# Designing a nanobody against a Methylobacterium DUF3489 protein

The target is a DUF3489 domain-containing protein from an unclassified Methylobacterium. Its binding site centers on a helix near the N-terminus and the loop that follows, with other loops alongside.

Target sequence: MTKQARLLALLQRPEGATLAQLMTSTGWLAHSTRAALTRLRQAGHLITRSTSQHGEGTYHIAAEAPCSTPANR

Starting nanobody: QVQLQESGGGLVQAGGSLRLSCAASGRTDSIFNMGWFRQAPGKEREFVATINLVIDYTYYTDSVKGRFTISRDNAKNTVYLQMNSLKPDDTAVYYCAAKVDVRGGYYREENYDYWGQGTQVTVSS

In silico complex, binder last:
Amino acid sequence: MTKQARLLALLQRPEGATLAQLMTSTGWLAHSTRAALTRLRQAGHLITRSTSQHGEGTYHIAAEAPCSTPANR
Amino acid sequence: QVQLQESGGGLVQAGGSLRLSCAASGRTDSIFNMGWFRQAPGKEREFVATINLVIDYTYYTDSVKGRFTISRDNAKNTVYLQMNSLKPDDTAVYYCAAKVDVRGGYYREENYDYWGQGTQVTVSS
């Protein structure tokens, strides 16, 4: 599995991943990691960023949640 | 090609435990996620749990959190589902599934490429 597969696995977690987590998993510097996120977006992955209350960005691949609530009727 | 074989199903009393196994063979180095789905009679097949084989991340549907644990055996390409505190509502055929494609989410059955034949779990009251 490639370093790109590692990024995708982290981004698909419900909590997503911070830039630091992505850098640690790949061994890449911040610039290279951001460039990889751009290439994934260009390839069609729906990567979004949200900001924690401490200002740290969390990157996430948007996916539909499992059907876990009966109220989705 | 990937082949999946489930085992470990059976009849168990409510409150009991059961451990399911799923052995993968073939091109197992291509598998991105392995997961468990279940189908009770007259219901749609539903997501239960998944493990990502690249980073070992696990995820569970809400109704099984704290009771079920998915894990893997690194040496044998086998994934386990430890089911504790079983309830009659857990009665279903449990299917192992393998996702090779890195695209898409891991909780939708249409994103899984290979499927086992299923193993019956029956929880009596």

All structures and binding outcomes here come from computer prediction, not measurement. Residues are numbered sequentially along each chain, without an antibody numbering scheme. Each round mutates the nanobody's binding loops (CDRs) in the parent, the best design so far, and mutations carry forward only where stated.

## Round 1

What follows from Tyr107 to Asn and Arg108 to Tyr in CDR3? Tyr107 rests on target Ala63 and Pro66, and Arg108 forms a salt bridge with target Glu64.

Result: Predicted binding is reduced. The nanobody shifts, Asn107 only grazes target Pro14, Tyr108 finds no lasting partner, and binder Tyr106 loses its hydrogen bond to target Gln12. Losing the charge pair may contribute.

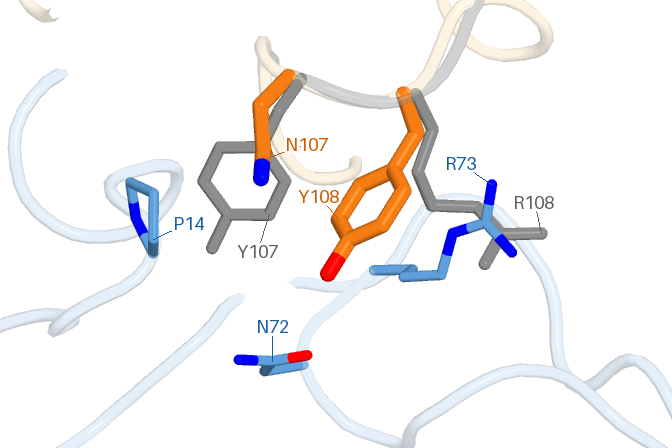
Tyr107 to Asn and Arg108 to Tyr near target Pro14, Asn72 and Arg73, with the old binder overlaid on the new pose (old side chains gray, new orange, target blue). In every panel, a dashed line is a polar contact in that particular model; the discussion ignores those that don't recur across predictions.

## Round 2

How do Tyr57 to His in CDR2 and Arg103 to Lys in CDR3 fare? Tyr57 lies along target Arg13, Pro14 and Glu15, hydrogen-bonding to the last. Arg103 touches target His45 and bonds to the target backbone at Ala43.

Result: The design ranks lower. It cannot be placed reliably, though a smaller ring at 57 might cover the loop less well.

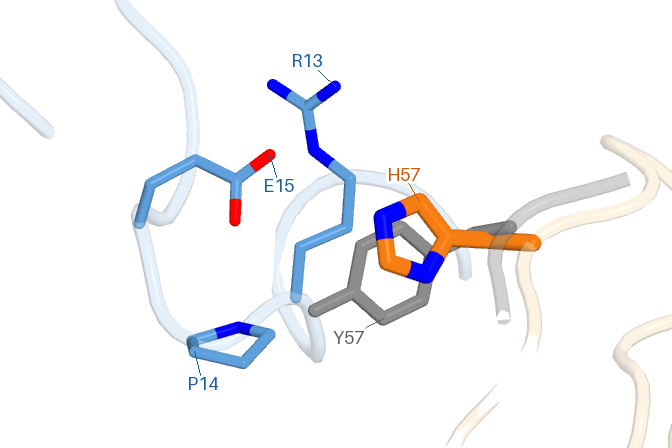
Tyr57 to His beside target Arg13, Pro14 and Glu15.

## Round 3

What happens with Val54 to Ala and Arg103 to Tyr? Val54, in CDR2, contacts target Met1 and Arg6, while Arg103 reaches target Ala43 and His45.

Result: Predicted binding is improved, and this becomes the parent. Ala54 keeps both contacts. Tyr103 gives up the backbone bond and lies against target Leu8 and His45. The added nonpolar contact may outweigh that loss and the loss of binder Tyr106's bond to target Gln12, but either mutation could be responsible.

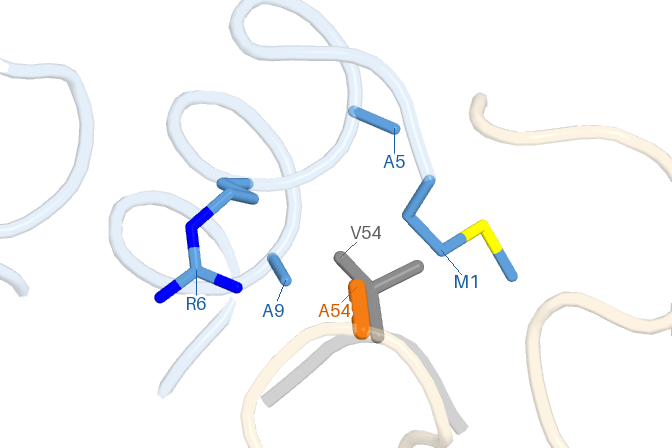
Val54 to Ala near target Met1, Ala5, Arg6 and Ala9.

## Round 4

What do Tyr59 to Ile and Tyr107 to Val do? Tyr59, in CDR2, sits on target Pro14, and Tyr107 now has no persistent contact.

Result: The pair is expected to help, and both mutations carry forward. Ile59 still meets target Pro14, and Val107 stays free. Binder Tyr106 regains its backbone bond to target Gln12, suggesting an indirect effect.

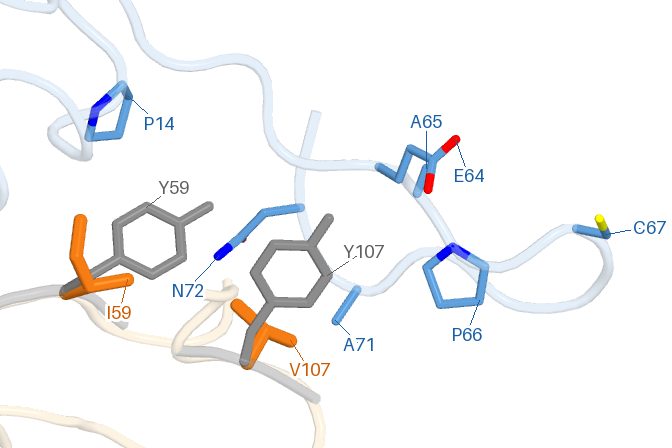
Tyr59 to Ile and Tyr107 to Val with target Pro14, Glu64 and Pro66.

## Round 5

How does CDR2 respond to Asn52 to Gly and Ile55 to Leu? Asn52 grazes target Ala9, while Ile55 nestles among target Arg6, Ala9, Leu10 and Arg13.

Result: Predicted binding is sharply reduced, with no reliable placement. Glycine may loosen the loop, and leucine's different branching may fit the helix poorly.

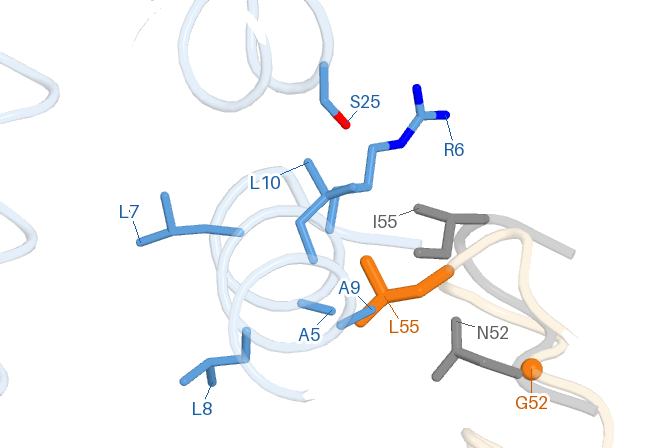
Asn52 to Gly and Ile55 to Leu, overlaid on the parent's pose near target Arg6, Ala9 and Leu10.

## Round 6

What comes of Leu53 to Arg in CDR2 and Tyr106 to Leu in CDR3? Leu53 brushes target Met1. Tyr106 leans on target Gln12 and hydrogen-bonds to its backbone.

Result: This variant ranks far lower, and its contacts are uncertain. Leucine cannot supply tyrosine's hydrogen bond, and a charge at 53 may disturb CDR2.

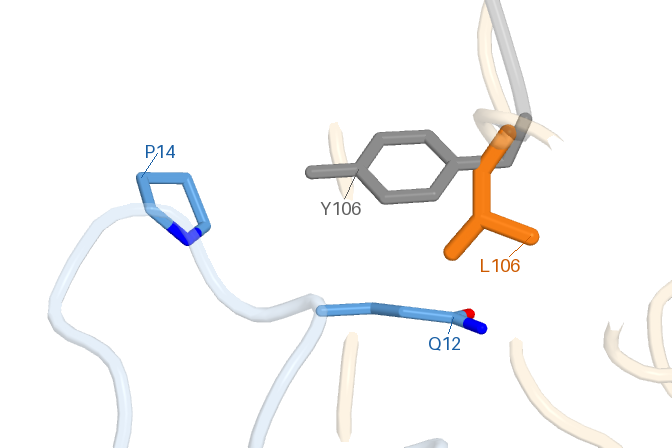
Tyr106 to Leu, overlaid on the parent's pose near target Gln12 and Pro14.

## Round 7

What about Leu53 to Ala with Ile55 to Met? Leu53 just reaches target Met1, while Ile55 sits against the target helix.

Result: The mutations are predicted to destabilize the complex greatly. No dependable arrangement emerges, but flexible methionine may be a poor substitute for compact isoleucine.

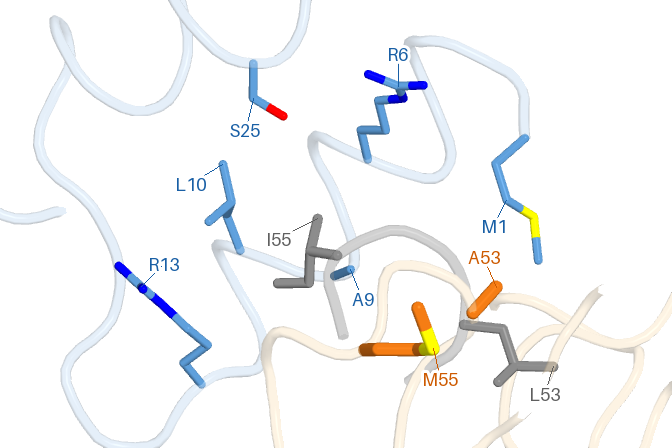
Leu53 to Ala and Ile55 to Met, overlaid on the parent's pose near target Met1, Arg6 and Leu10.

## Round 8

How do Leu53 to Thr and Tyr106 to Met compare with the parent? The old residues meet target Met1, lightly, and target Gln12, respectively.

Result: They are expected to hurt badly. Thr53 still skims target Met1, and Met106 touches target Ala9 and Gln12 without the hydrogen bond. Binder Ile55 and Ile59 lose target Arg13 and Pro14, respectively, suggesting a poorer fit along the loop.

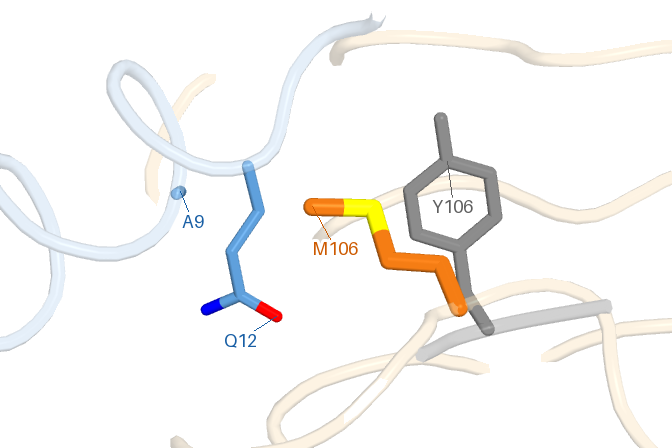
Tyr106 to Met near target Ala9 and Gln12, with the old binder overlaid on the new pose.

## Round 9

What is the effect of Ile31 to Leu and Tyr57 to Trp? Ile31, in CDR1, grazes target Met1, and Tyr57 spans target Arg13 through Glu15.

Result: Predicted binding is greatly reduced. Leu31 remains marginal, and binder Phe32 gains target Leu8. Trp57 bonds to the backbone of target Ala9 and keeps Arg13 but leaves Pro14 and Glu15, so the larger ring may suit this loop poorly.

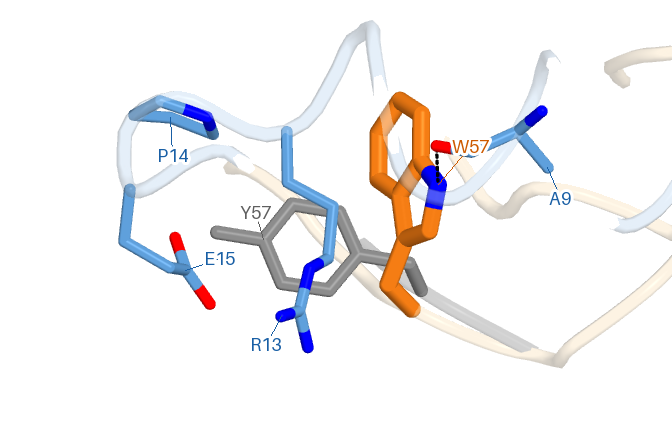
Tyr57 to Trp with target Ala9, Arg13, Pro14 and Glu15.

## Round 10

Where do Ala54 to Val and Ile55 to Leu lead? Ala54 contacts target Met1 and Arg6, and Ile55 contacts target Arg6, Ala9, Leu10 and Arg13.

Result: The design ranks lower. Val54 adds target Ala9, but Leu55 retains only target Ala9 and Leu10. Binder Tyr57 trades target Pro14 and Glu15 for a backbone bond to Ala9. The altered shapes appear to displace neighboring contacts.

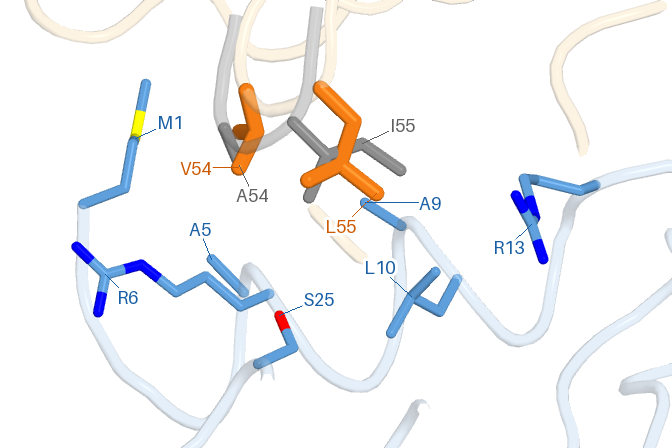
Ala54 to Val and Ile55 to Leu near target Met1, Arg6, Ala9 and Leu10.

## Round 11

What do Ala54 to Asn and Tyr57 to Phe change? Ala54 adjoins target Met1 and Arg6, while Tyr57 covers the target loop and bonds to its Glu15.

Result: A large reduction in binding is predicted, without a trustworthy placement. Added polar bulk at 54 or the missing hydroxyl at 57 could be the cause.

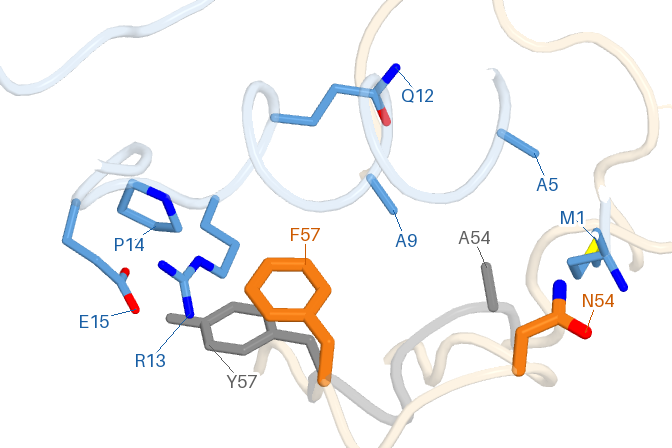
Ala54 to Asn and Tyr57 to Phe, overlaid on the parent's pose near target Met1, Pro14 and Glu15.

## Round 12

How do Asn52 to Leu and Ile59 to Tyr fare? Asn52 lightly touches target Ala9, and Ile59 rests on target Pro14.

Result: The pair is expected to hurt. Leu52 presses against target Ala9, Tyr59 keeps target Pro14, and binder Phe32 gains target Gln12. These contacts do not explain the decline.

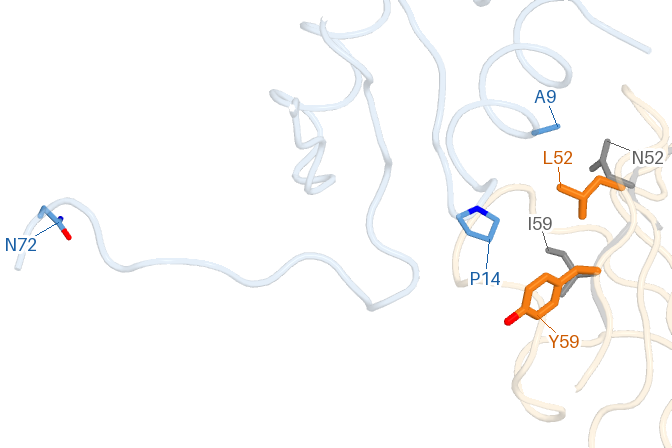
Asn52 to Leu and Ile59 to Tyr with target Ala9, Pro14 and Asn72.

## Round 13

What follows from Tyr57 to Leu and Gly104 to Pro? Tyr57 spans target Arg13 through Glu15, and Gly104, in CDR3, skims target Gln12.

Result: The variant ranks much lower. Pro104 meets target Gln12, Ile61, Ala62 and Ala63, but Leu57 holds only target Arg13. Lost loop coverage or proline's backbone constraint may outweigh the new contacts.

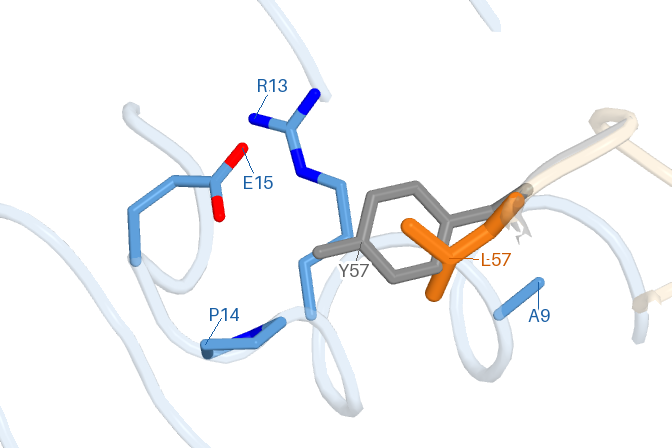
Tyr57 to Leu beside target Ala9, Arg13, Pro14 and Glu15.

## Round 14

What happens with Phe32 to Ile and Leu53 to Ile? Phe32, in CDR1, covers target Met1, Ala5 and Ala9, while Leu53 brushes target Met1.

Result: Strong destabilization is predicted, and the placement is uncertain. The target's small alanines plausibly leave a surface that a broad ring covers better than isoleucine does.

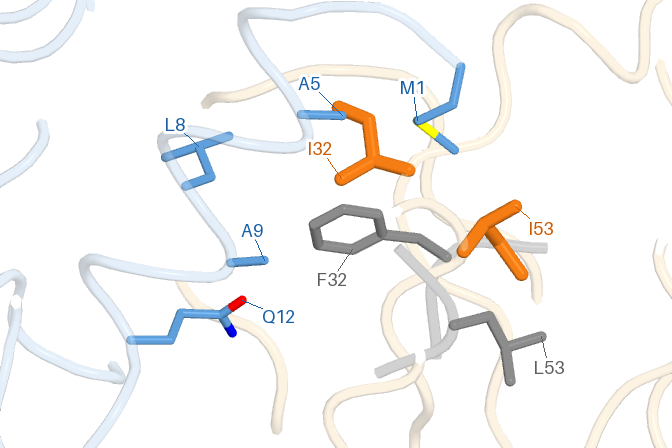
Phe32 to Ile and Leu53 to Ile near target Met1, Ala5, Leu8 and Ala9.

## Round 15

What comes of Leu53 to Arg with Val107 to Ala? Leu53 hardly reaches target Met1, and Val107 has no regular partner.

Result: Predicted binding is steeply reduced, with no reliable placement. Direct contacts explain little, but Leu53 may support the shape of CDR2.

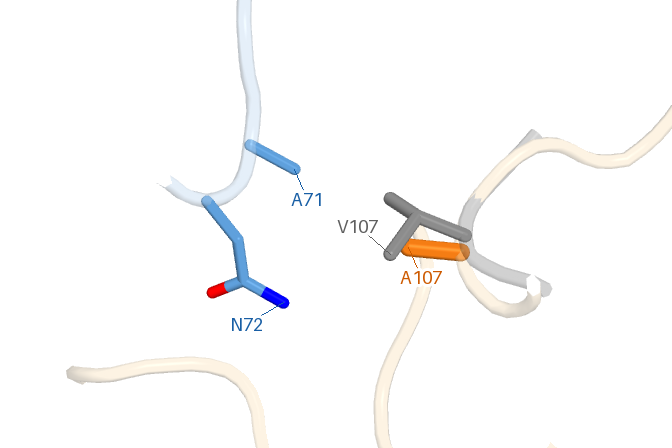
Val107 to Ala, overlaid on the parent's pose near target Ala71 and Asn72.

## Round 16

How does CDR3 respond to Val102 to Glu and Tyr103 to His? Both old residues touch target Leu8. Val102 also makes a backbone hydrogen bond to target Gln12, and Tyr103 meets target His45.

Result: The mutations are expected to hurt severely. The new contacts are unclear, but charged or more polar side chains probably suit the target's nonpolar Leu8 poorly.

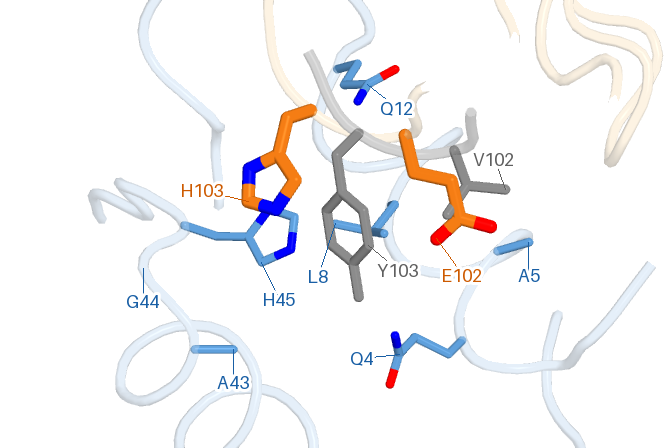
Val102 to Glu and Tyr103 to His near target Leu8, Gln12 and His45.

## Round 17

What do Ile59 to Tyr and Glu110 to Gly do? Ile59 sits on target Pro14, while Glu110, in CDR3, has no lasting contact.

Result: They are predicted to stabilize the complex, giving a new parent. Tyr59 keeps target Pro14, and Gly110 stays free. Binder Ile55 loses target Arg13, and binder Tyr57 loses target Glu15, so contacts do not explain the gain. Since Tyr59 also appears in round 12, a change in charge or flexibility at 110 is a possible cause.

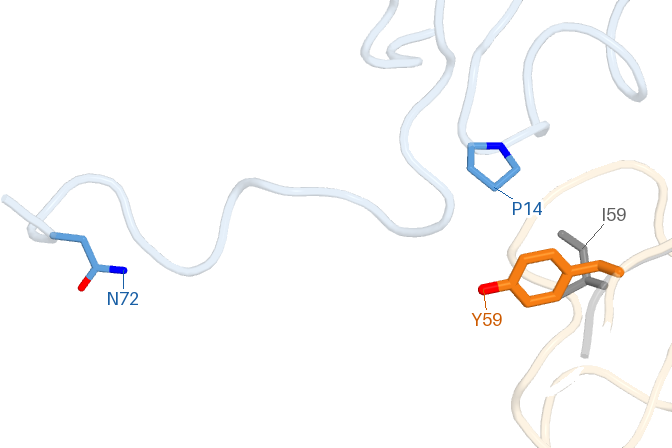
Ile59 to Tyr with target Pro14 and Asn72.

## Round 18

What is the effect of Leu53 to Ala and Arg108 to Tyr? Leu53 grazes target Met1, and Arg108 pairs with target Glu64.

Result: The design ranks far lower. The nanobody shifts, and neither new residue holds a contact. Binder Phe32 loses target Ala5, binder Ala54 loses target Arg6, and binder Tyr106 moves its hydrogen bond from target Gln12 to Ala9. As in round 1, the salt bridge may help set the orientation.

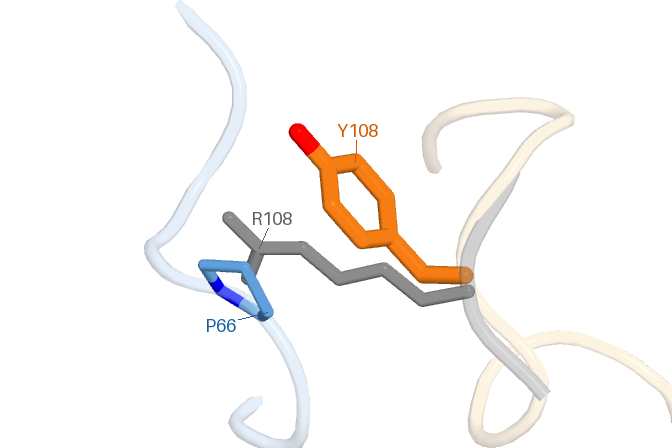
Arg108 to Tyr near target Pro66, with the old binder overlaid on the new pose.

## What this target wants from a binder

The best design comes from round 17 and ranks far above the start. It carries Val54 to Ala, Arg103 to Tyr, Tyr107 to Val and Glu110 to Gly.

Final sequence: QVQLQESGGGLVQAGGSLRLSCAASGRTDSIFNMGWFRQAPGKEREFVATINLAIDYTYYTDSVKGRFTISRDNAKNTVYLQMNSLKPDDTAVYYCAAKVDVYGGYVREGNYDYWGQGTQVTVSS

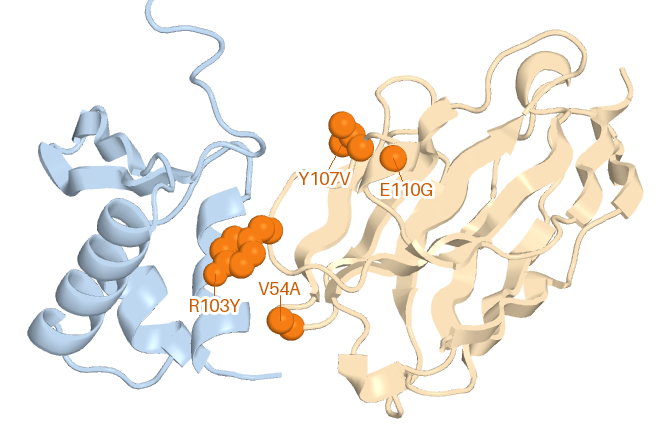
The final complex, with the target pale blue, the binder pale orange and side chains that differ from the start as orange spheres.

Because every round pairs two mutations, preferences at single positions are inferences. Against the target's Met1 and first helix, the predictions favor nonpolar binder side chains: aromatic Phe32, small Ala54, branched Ile55 and Val102, and Tyr103 bridging target Leu8 and His45.

Along the following loop, they favor binder Tyr57 over target Arg13 and Pro14, with Tyr or Ile at 59; the bond to target Glu15 appears dispensable. The favored polar links join binder Tyr106 and the Val102 backbone to target Gln12, and binder Arg108 to target Glu64.

The predictions argue against replacing binder Phe32, Ile55, Tyr57, Tyr106 or Arg108, and against putting a charge beside target Leu8. They also favor keeping binder Leu53: despite its faint contact, every variant that changes it ranks far lower.